The surface that the binder covered ran along an edge strand of the target's sheet and spread onto the neighbouring strands, helices and C-terminal tail. It offered backbone groups for hydrogen bonding and several patches of nonpolar side chains. The target was a barstar (barnase inhibitor) domain-containing protein from Actinomycetes, and the binder was a 71-residue minibinder. All structures and binding changes described here were computed predictions, not measurements.

Target sequence: MIGWVESGLTARTVRGRKMHTLQGLFDEFAAALQFPLYFGENEDAFNECIAELETLPAGEGYVVTITEPDQVLADAGDEPLGWLARSLESAAEEWAQPVELGEWWDRPAVPFHVVLAGARHVIELAARRWSSAGATPVPFEQA

Starting binder: SSPTIGYINLEKLKKYLTPEEYEKVKAAFEKNEVEELALLARKLREAAKKGDEEAARILKALREVFPGIDQ

Structure prediction before any mutation:
């Protein structure tokens, strides 16, 4: 597939309709972002995998697009959604730090972004729900 | 600092694109097809040059997420 590889960015899409529960979220992210087979399917393991992404092509950065973002963890309540938002923000902070140890696994700092995408009513519902959970998503038209 | 989590209302893009272009851009967000996002970025750039401030803000956000997208 020639999409994001040509730009040097690695982009993957996860579908909110598949992620109503924590287990669904783990399954969808693991498939889309190619988490390793030993992924433990818990919050701590998720945090580790999203900050490592060792099975994806190396490149100039990462973009996670979330479709149907109003449905993410809809059956799990606001507290787990707050955890997800913090986990994604923490991953971006880790990717913003270069690894300069002199080892073969060294890497530069690279961007890590999450894009919530959808039709108007989907985005309005998602913005309210994600904000209520403690996230601070920024609309593109207000950037 | 740049926000990590952004959101985009895809319906707001319709005024910058033909219906055919819009469907391709919508699919690009769903299938990670950067070439179609580059088209969107160029259309937004044209609108921003004509004073469309919403287009300028969306373009700025796209450039932060996809550096070099409209080059």
């Amino acid at each position: 597939m020639i999409g994001w590889v040509e730009s040097g960015l690695t982009a993957r899409t996860v579908r909110g309709r598949k992620m109503h529960t924590l287990q669904g979220l783990f399954d969808e992210f693991a498939a889309a972002l190619q988490f390793p087979l030993y992924f433990g399917e818990n919050e701590d393991a998720f945090n580790e995998c999203i900050a490592e992404l060792e099975t994806l092509p190396a490149g100039e950065g990462y973009v996670v697009t979330i479709t149907e973002p109003d449905q993410v963890l809809a059956d799990a309540g606001d507290e787990p959604l707050g955890w997800l938002a913090r986990s994604l923000e923490s991953a971006a902070e880790e990717w913003a730090q270069p690894v300069e140890l002199g080892e073969w696994w060294d890497r530069p700092a690279v961007p890590f972004h999450v894009v919530l995408a959808g039709a108007r009513h989907v985005i309005e519902l998602a913005a309210r729900r994600w904000s209520s959970a403690g996230a601070t998503p920024v609309p593109f038209e207000q950037a | 600092s740049s926000p990590t989590i952004g959101y985009i209302n895809l319906e707001k893009l319709k005024k910058y694109l033909t219906p055919e272009e819009y469907e391709k851009v919508k699919a690009a967000f769903e299938k990670n097809e950067v070439e179609e996002l580059a088209l969107l970025a160029r259309k937004l750039r044209e609108a921003a040059k004509k004073g469309d401030e919403e287009a300028a803000r969306i373009l700025k956000a796209l450039r932060e997420v996809f550096p070099g997208i409209d080059q």

Each round made one edit to the incumbent, the best binder so far.

## Round 1: Ile5 to Val

Ile5, on the binder's strand, lay against target Ala85, Val114, Leu116, Trp130 and Pro137 and shared a backbone hydrogen bond with Val138. Changing it to Val appeared to leave predicted affinity far lower, and the incumbent stayed. The variant could not be placed reliably. Valine is just one carbon smaller, which suggested that this nonpolar pocket needed filling.

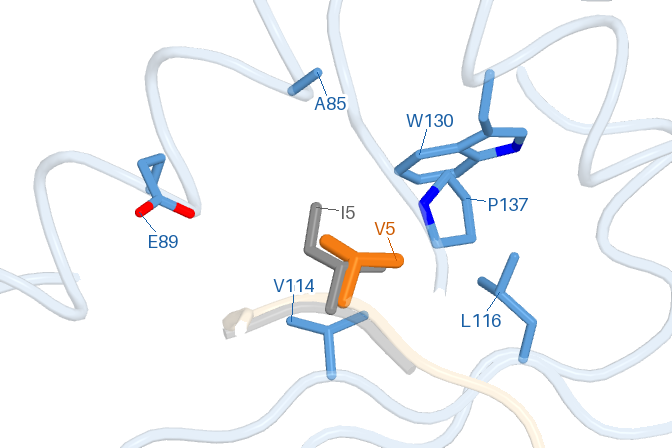
Ile5 to Val, with the old side chain gray, the new one orange, and target residues including Val114, Leu116 and Trp130 blue. Throughout, dashed lines are the polar contacts of just the one model drawn; only those that persist from model to model count as bonds in the text.

## Round 2: Tyr7 to Lys

On the same strand, Tyr7 touched target Leu116, Ile123, Ala127 and Pro137 through Pro139, while its backbone bonded to Val138 and Phe140. With Lys in place, the binder was predicted to fall far short of the incumbent. No dependable pose emerged. A flexible, charged chain was probably a poor substitute for a broad ring among nonpolar neighbours.

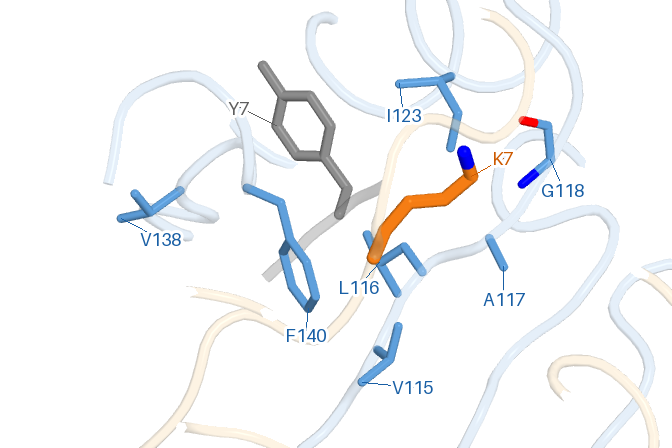
Tyr7 to Lys, overlaid on the earlier pose, with target Leu116, Ile123, Val138 and Phe140.

## Round 3: Val65 to Asn

Val65, in the binder's fourth helix, rested on target Val63, His113 and Val115. Once the binder acquired Asn there, the complex was expected to be much less stable. Its geometry was uncertain, but the likely cost was pressing a polar amide onto a largely nonpolar sheet, where it would lose water without finding good partners.

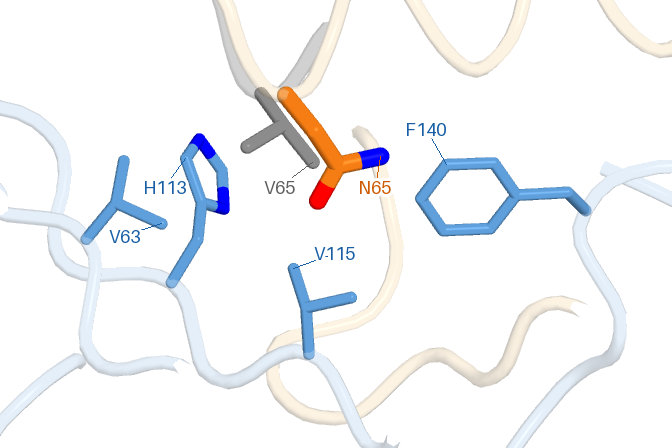
Val65 to Asn beside target Val63, His113, Val115 and Phe140.

## Round 4: Phe29 to Met

Phe29, in the binder's second helix, made a hydrogen bond from its backbone to target Thr13. The modelled interface after the edit to Met was far less stable, with no trustworthy pose. Methionine has the same backbone, so that contact did not explain the loss. The ring may have supported the binder's own fold.

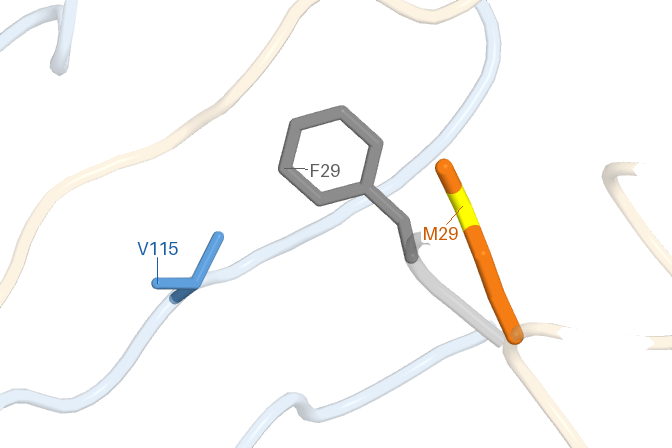
Phe29 to Met, shown with target Val115.

## Round 5: Ala61 to Val

Ala61, in the binder's fourth helix, met the ring of target Phe140. Enlarging it to Val seemed to lower predicted affinity sharply, and the binder's position became unclear. There may have been room for little more than a methyl group, and valine's branching also suits a helix less well.

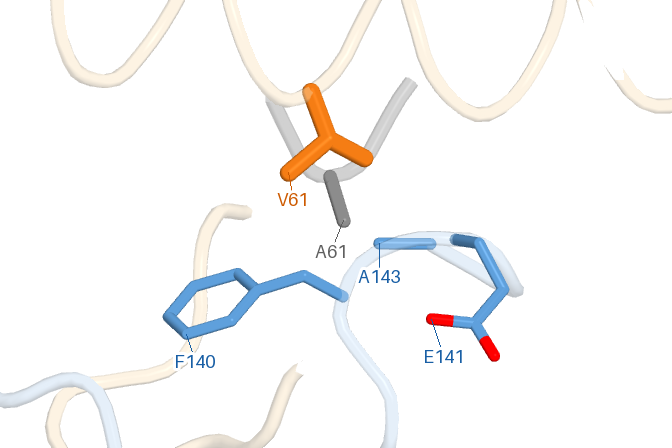
Ala61 to Val near target Phe140, Glu141 and Ala143.

## Round 6: Ile8 to Thr

The binder's strand residue Ile8 paired its backbone with target Leu116 and Gly118 and touched Ala117 and Phe140. Carrying Thr instead, the binder greatly underperformed the incumbent in the prediction. New contacts could not be assigned. Threonine keeps the branched shape that strands favor, so its smaller size and polar hydroxyl were the likelier problems.

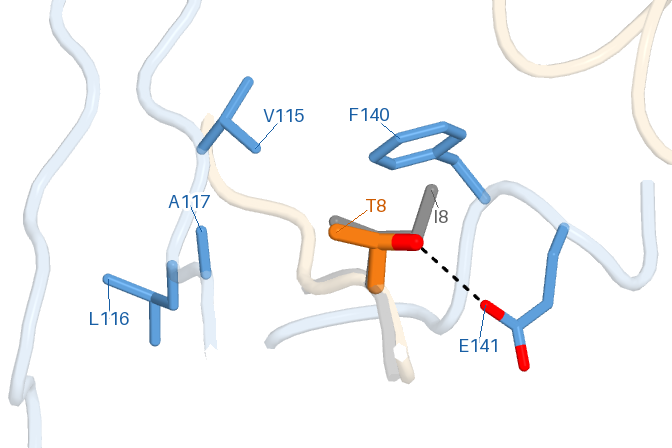
Ile8 to Thr with target Val115, Leu116, Ala117 and Phe140.

## Round 7: Leu62 to Ile

Leu62, in the binder's fourth helix, also leaned on target Phe140. With Ile substituted, the complex was computed to be far less stable and had no well-defined arrangement. The two residues are isomers, which pointed to shape: moving the branch nearer the backbone may have disturbed the helix or its packing.

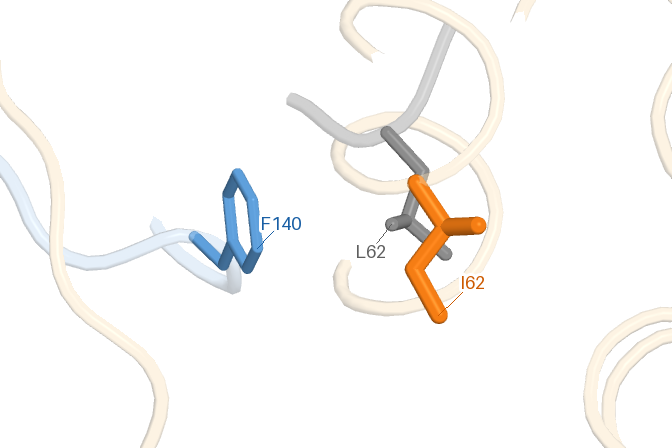
Leu62 to Ile next to target Phe140.

## Round 8: Asn32 to Ile

Asn32, in a binder loop, touched target Ala11 and Arg12 and hydrogen-bonded to Thr13. After the edit to Ile, the predicted interface was much weaker, and the pose was unresolved. Isoleucine cannot hydrogen-bond through its side chain, and its stiff, nonpolar bulk may have kept the loop from settling against the target.

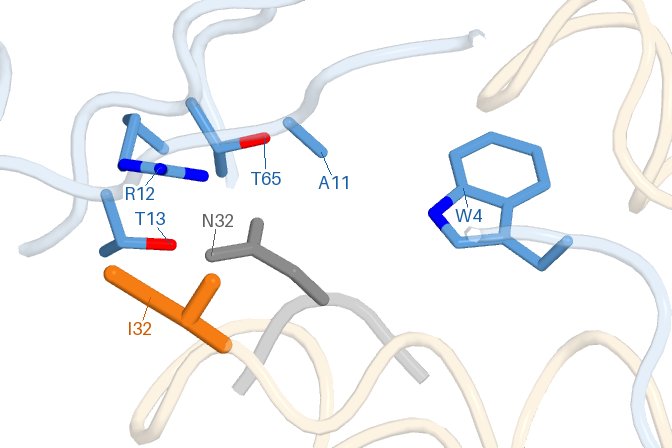
Asn32 to Ile beside target Ala11, Arg12 and Thr13.

## Round 9: Asn9 to Tyr

Asn9, at the end of the binder's strand, lay against target Arg120 and hydrogen-bonded to its backbone. Tyr in its place appeared to leave predicted affinity lower. The ring touched target Arg120 and Ile123, but the hydrogen bond was gone, as was the backbone bond between binder Ile8 and target Gly118. New hydrogen bonds formed elsewhere, including one from binder Glu11 to target Arg120, but they may not have made up for looser strand pairing.

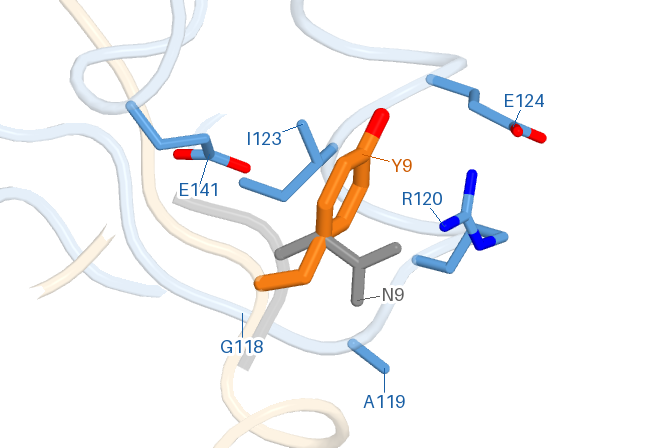
Asn9 to Tyr with target Gly118, Arg120 and Ile123.

## Round 10: Glu30 to Asp

Glu30, in the binder's second helix, contacted target Thr67 and bonded through its backbone to Thr13. With Asp in place, the binder was predicted to underperform the incumbent. No reliable pose was available to inspect. Since the charge was unchanged, shorter reach or aspartate's weaker preference for helices was a reasonable explanation.

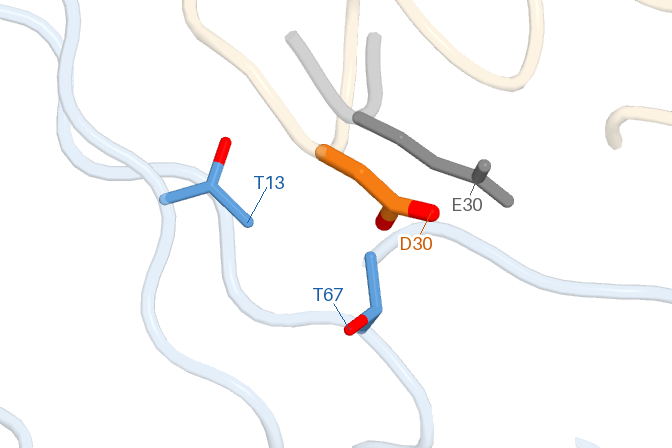
Glu30 to Asp near target Thr13 and Thr67.

## Round 11: Arg57 to Glu

Arg57, in the binder's fourth helix, ran along target Glu141, Gln142 and Ala143 and hydrogen-bonded to the backbone of Glu141. Given Glu at this position, the complex was expected to be less stable. Its contacts were uncertain, but the edit removed a hydrogen-bond donor and probably set a negative charge against an already acidic tail.

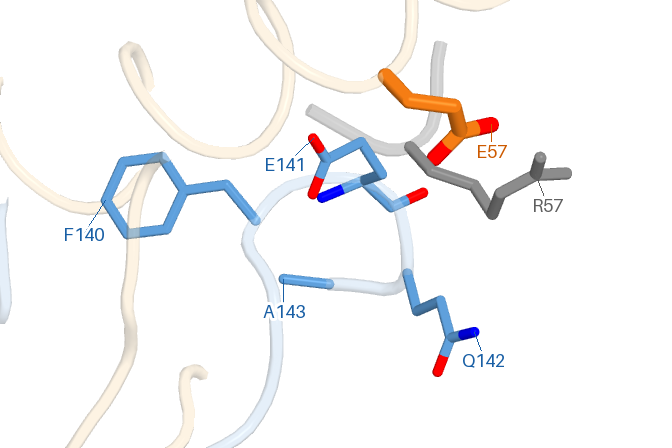
Arg57 to Glu alongside target Phe140 through Ala143.

## Round 12: Phe66 to Leu

Phe66, in the loop after the binder's fourth helix, covered target Leu9 and Val63. The computed interface after the change to Leu was far less stable, and the binder had no convincing placement. Leucine is also nonpolar, so this patch seemed to need the reach or flat face of the ring.

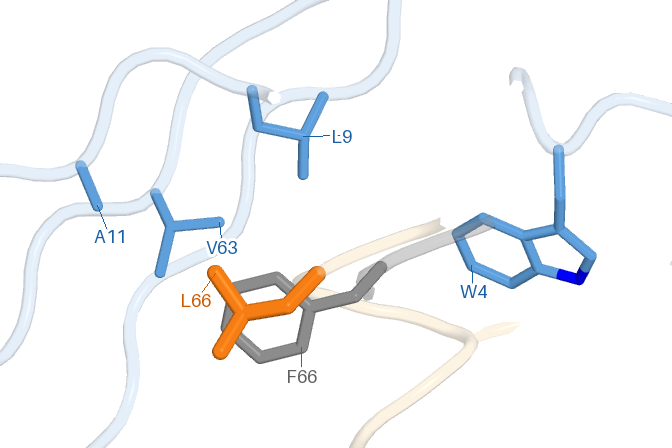
Phe66 to Leu with target Trp4, Leu9, Ala11 and Val63.

## Round 13: Asn32 to Leu

The binder's Asn32, still touching target Ala11, Arg12 and Thr13, was changed to Leu. Predicted affinity came out far lower, again without a dependable pose. Leucine branches farther from the backbone than isoleucine, so their similar results suggested that nonpolar bulk was the trouble, wherever the branch lay.

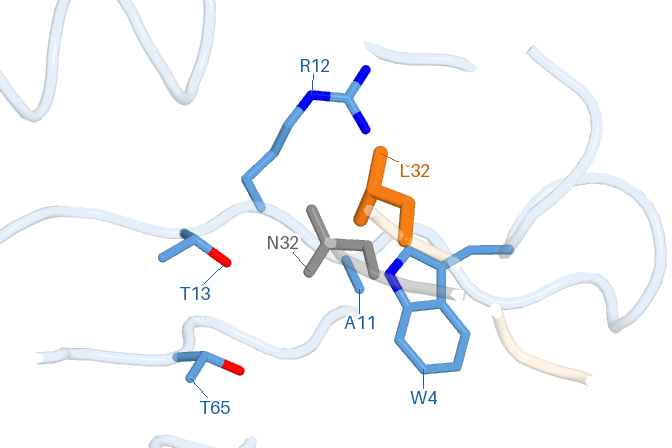
Asn32 to Leu, overlaid on the earlier pose, with target Ala11, Arg12 and Thr13.

## Round 14: Glu30 to Thr

Binder Glu30, the neighbour of target Thr13 and Thr67, was replaced by Thr. With this edit the binder fell far behind the incumbent in predicted binding, and its contacts could not be established. Like aspartate, threonine is shorter than glutamate and less at home in a helix. Losing the charge may have added to the cost.

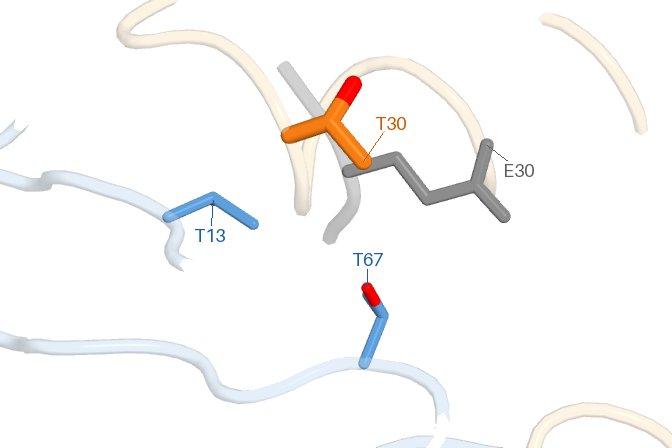
Glu30 to Thr near target Thr13 and Thr67.

## Round 15: Val34 to Ile

In the incumbent, still the starting design, Val34 of the third helix touched target Trp4. Once it became Ile, the complex was predicted to be more stable, and the edit was carried forward. Ile34 made no consistent contact with the target at this stage, so the contacts did not explain the gain. The extra carbon may have improved packing within the binder.

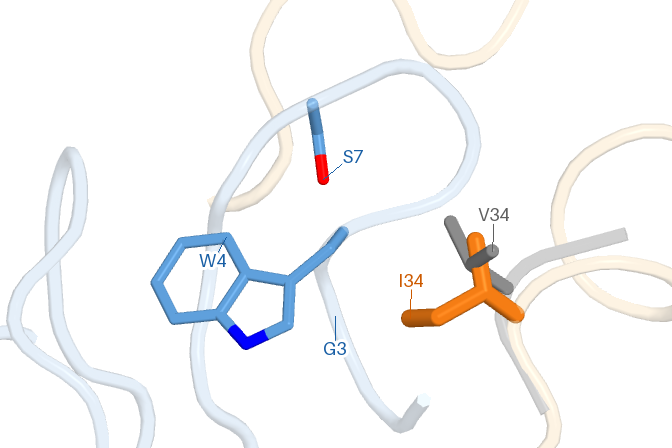
Val34 to Ile with target Gly3, Trp4 and Ser7.

## Round 16: Val65 to Ile

Binder Val65, seated on target Val63, His113 and Val115, was changed to Ile. The modelled interface afterward was far more stable, and this variant became the incumbent. Ile65 kept those neighbours and also reached target Phe140. Together with the Asn result, this suggested a nonpolar pocket that valine had left partly empty.

The binder's N-terminal contacts shifted too. Its Pro3 moved from target Val138 to Phe140 and Ala143, and its Thr4 gained a hydrogen bond to target Glu89. Binder Ile5 lost its backbone bond to target Val138, and binder Ile8 its contact with target Ala117.

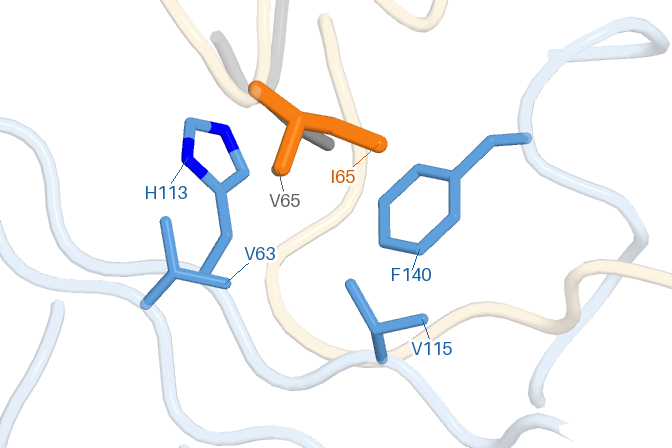
Val65 to Ile beside target Val63, His113, Val115 and Phe140.

## Round 17: Leu37 to Ala

In the new incumbent, Leu37 of the third helix lay against target Trp4. Trimming it to Ala appeared to leave predicted affinity much lower, and the edit was dropped. Ala37 had no lasting contact with the target. Farther away, binder Ile5 lost touch with target Pro137, and binder Tyr7 with target Ala127. The leucine probably both covered the tryptophan and helped hold the binder in position.

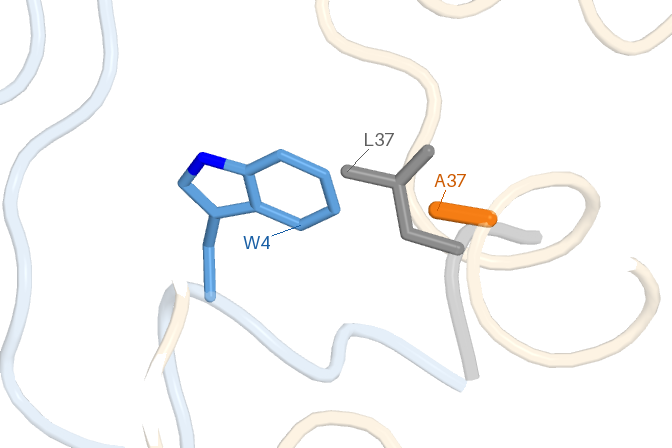
Leu37 to Ala next to target Trp4.

## Round 18: Asn32 to Gly

Binder Asn32 now touched target Ala11 and Arg12 and hydrogen-bonded to both Thr13 and the backbone of Arg12. With Gly in place, the binder was predicted to outperform the incumbent, and replaced it. Gly32 bonded to target Thr13 through its backbone, and binder Ile8 picked up contact with target Phe140. The amide was therefore dispensable in this design. Glycine and asparagine both adopt backbone angles that isoleucine and leucine resist, so loop shape could explain all three edits here.

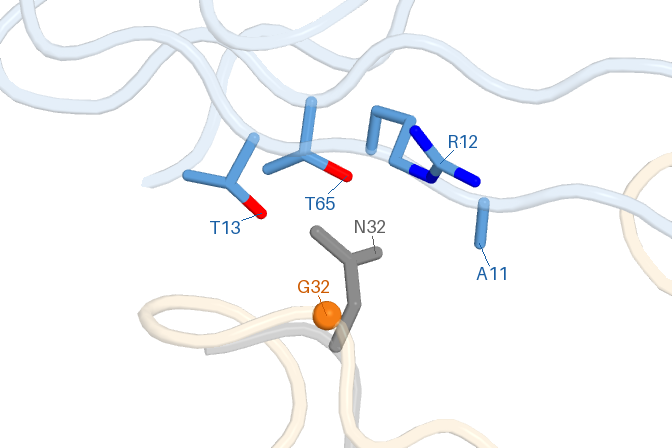
Asn32 to Gly beside target Ala11, Arg12 and Thr13.

## The resulting design

The best design carried Val34 to Ile, Val65 to Ile and Asn32 to Gly. Its predicted binding was far better than that of the starting design, and its interface was modelled with confidence.

Final binder: SSPTIGYINLEKLKKYLTPEEYEKVKAAFEKGEIEELALLARKLREAAKKGDEEAARILKALREIFPGIDQ

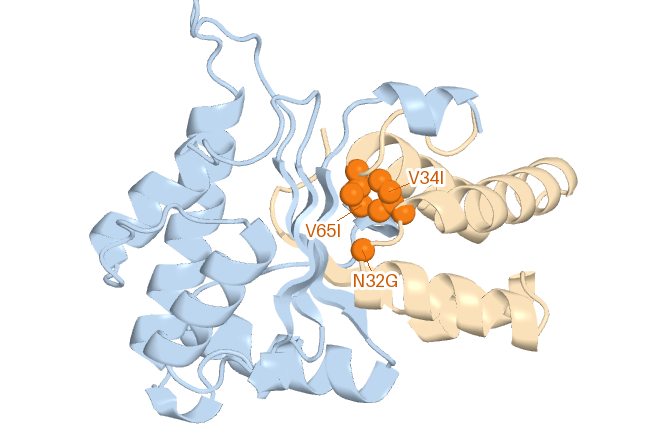
The whole final complex, with the target pale blue, the binder pale orange and the side chains that differ from the start as orange spheres.

## What the target wanted

The predictions favored a binder strand, roughly positions 4 to 8, whose backbone paired with target Val114, Leu116 and Gly118. It did best with large nonpolar or aromatic side chains, as in Ile5, Tyr7 and Ile8. The target's sheet face and Phe140 formed a second anchor, served by binder Ile65, a small Ala61 and an aromatic Phe66. Leucine was preferred at binder positions 37 and 62, although neither touched the target in the final model, whereas Ile34 by then reached target Leu9 and Ala11.

Around the rim, the predictions favored a binder with flexible Gly32, Asn9 over Tyr, a long Glu30, a ring at Phe29, and a positive Arg57 facing the target's acidic tail. They argued against shrinking the nonpolar anchors or making them polar, putting nonpolar bulk at position 32, and assuming that similar residues were interchangeable. A single carbon, removed at position 5 or added at position 65, changed predicted binding greatly.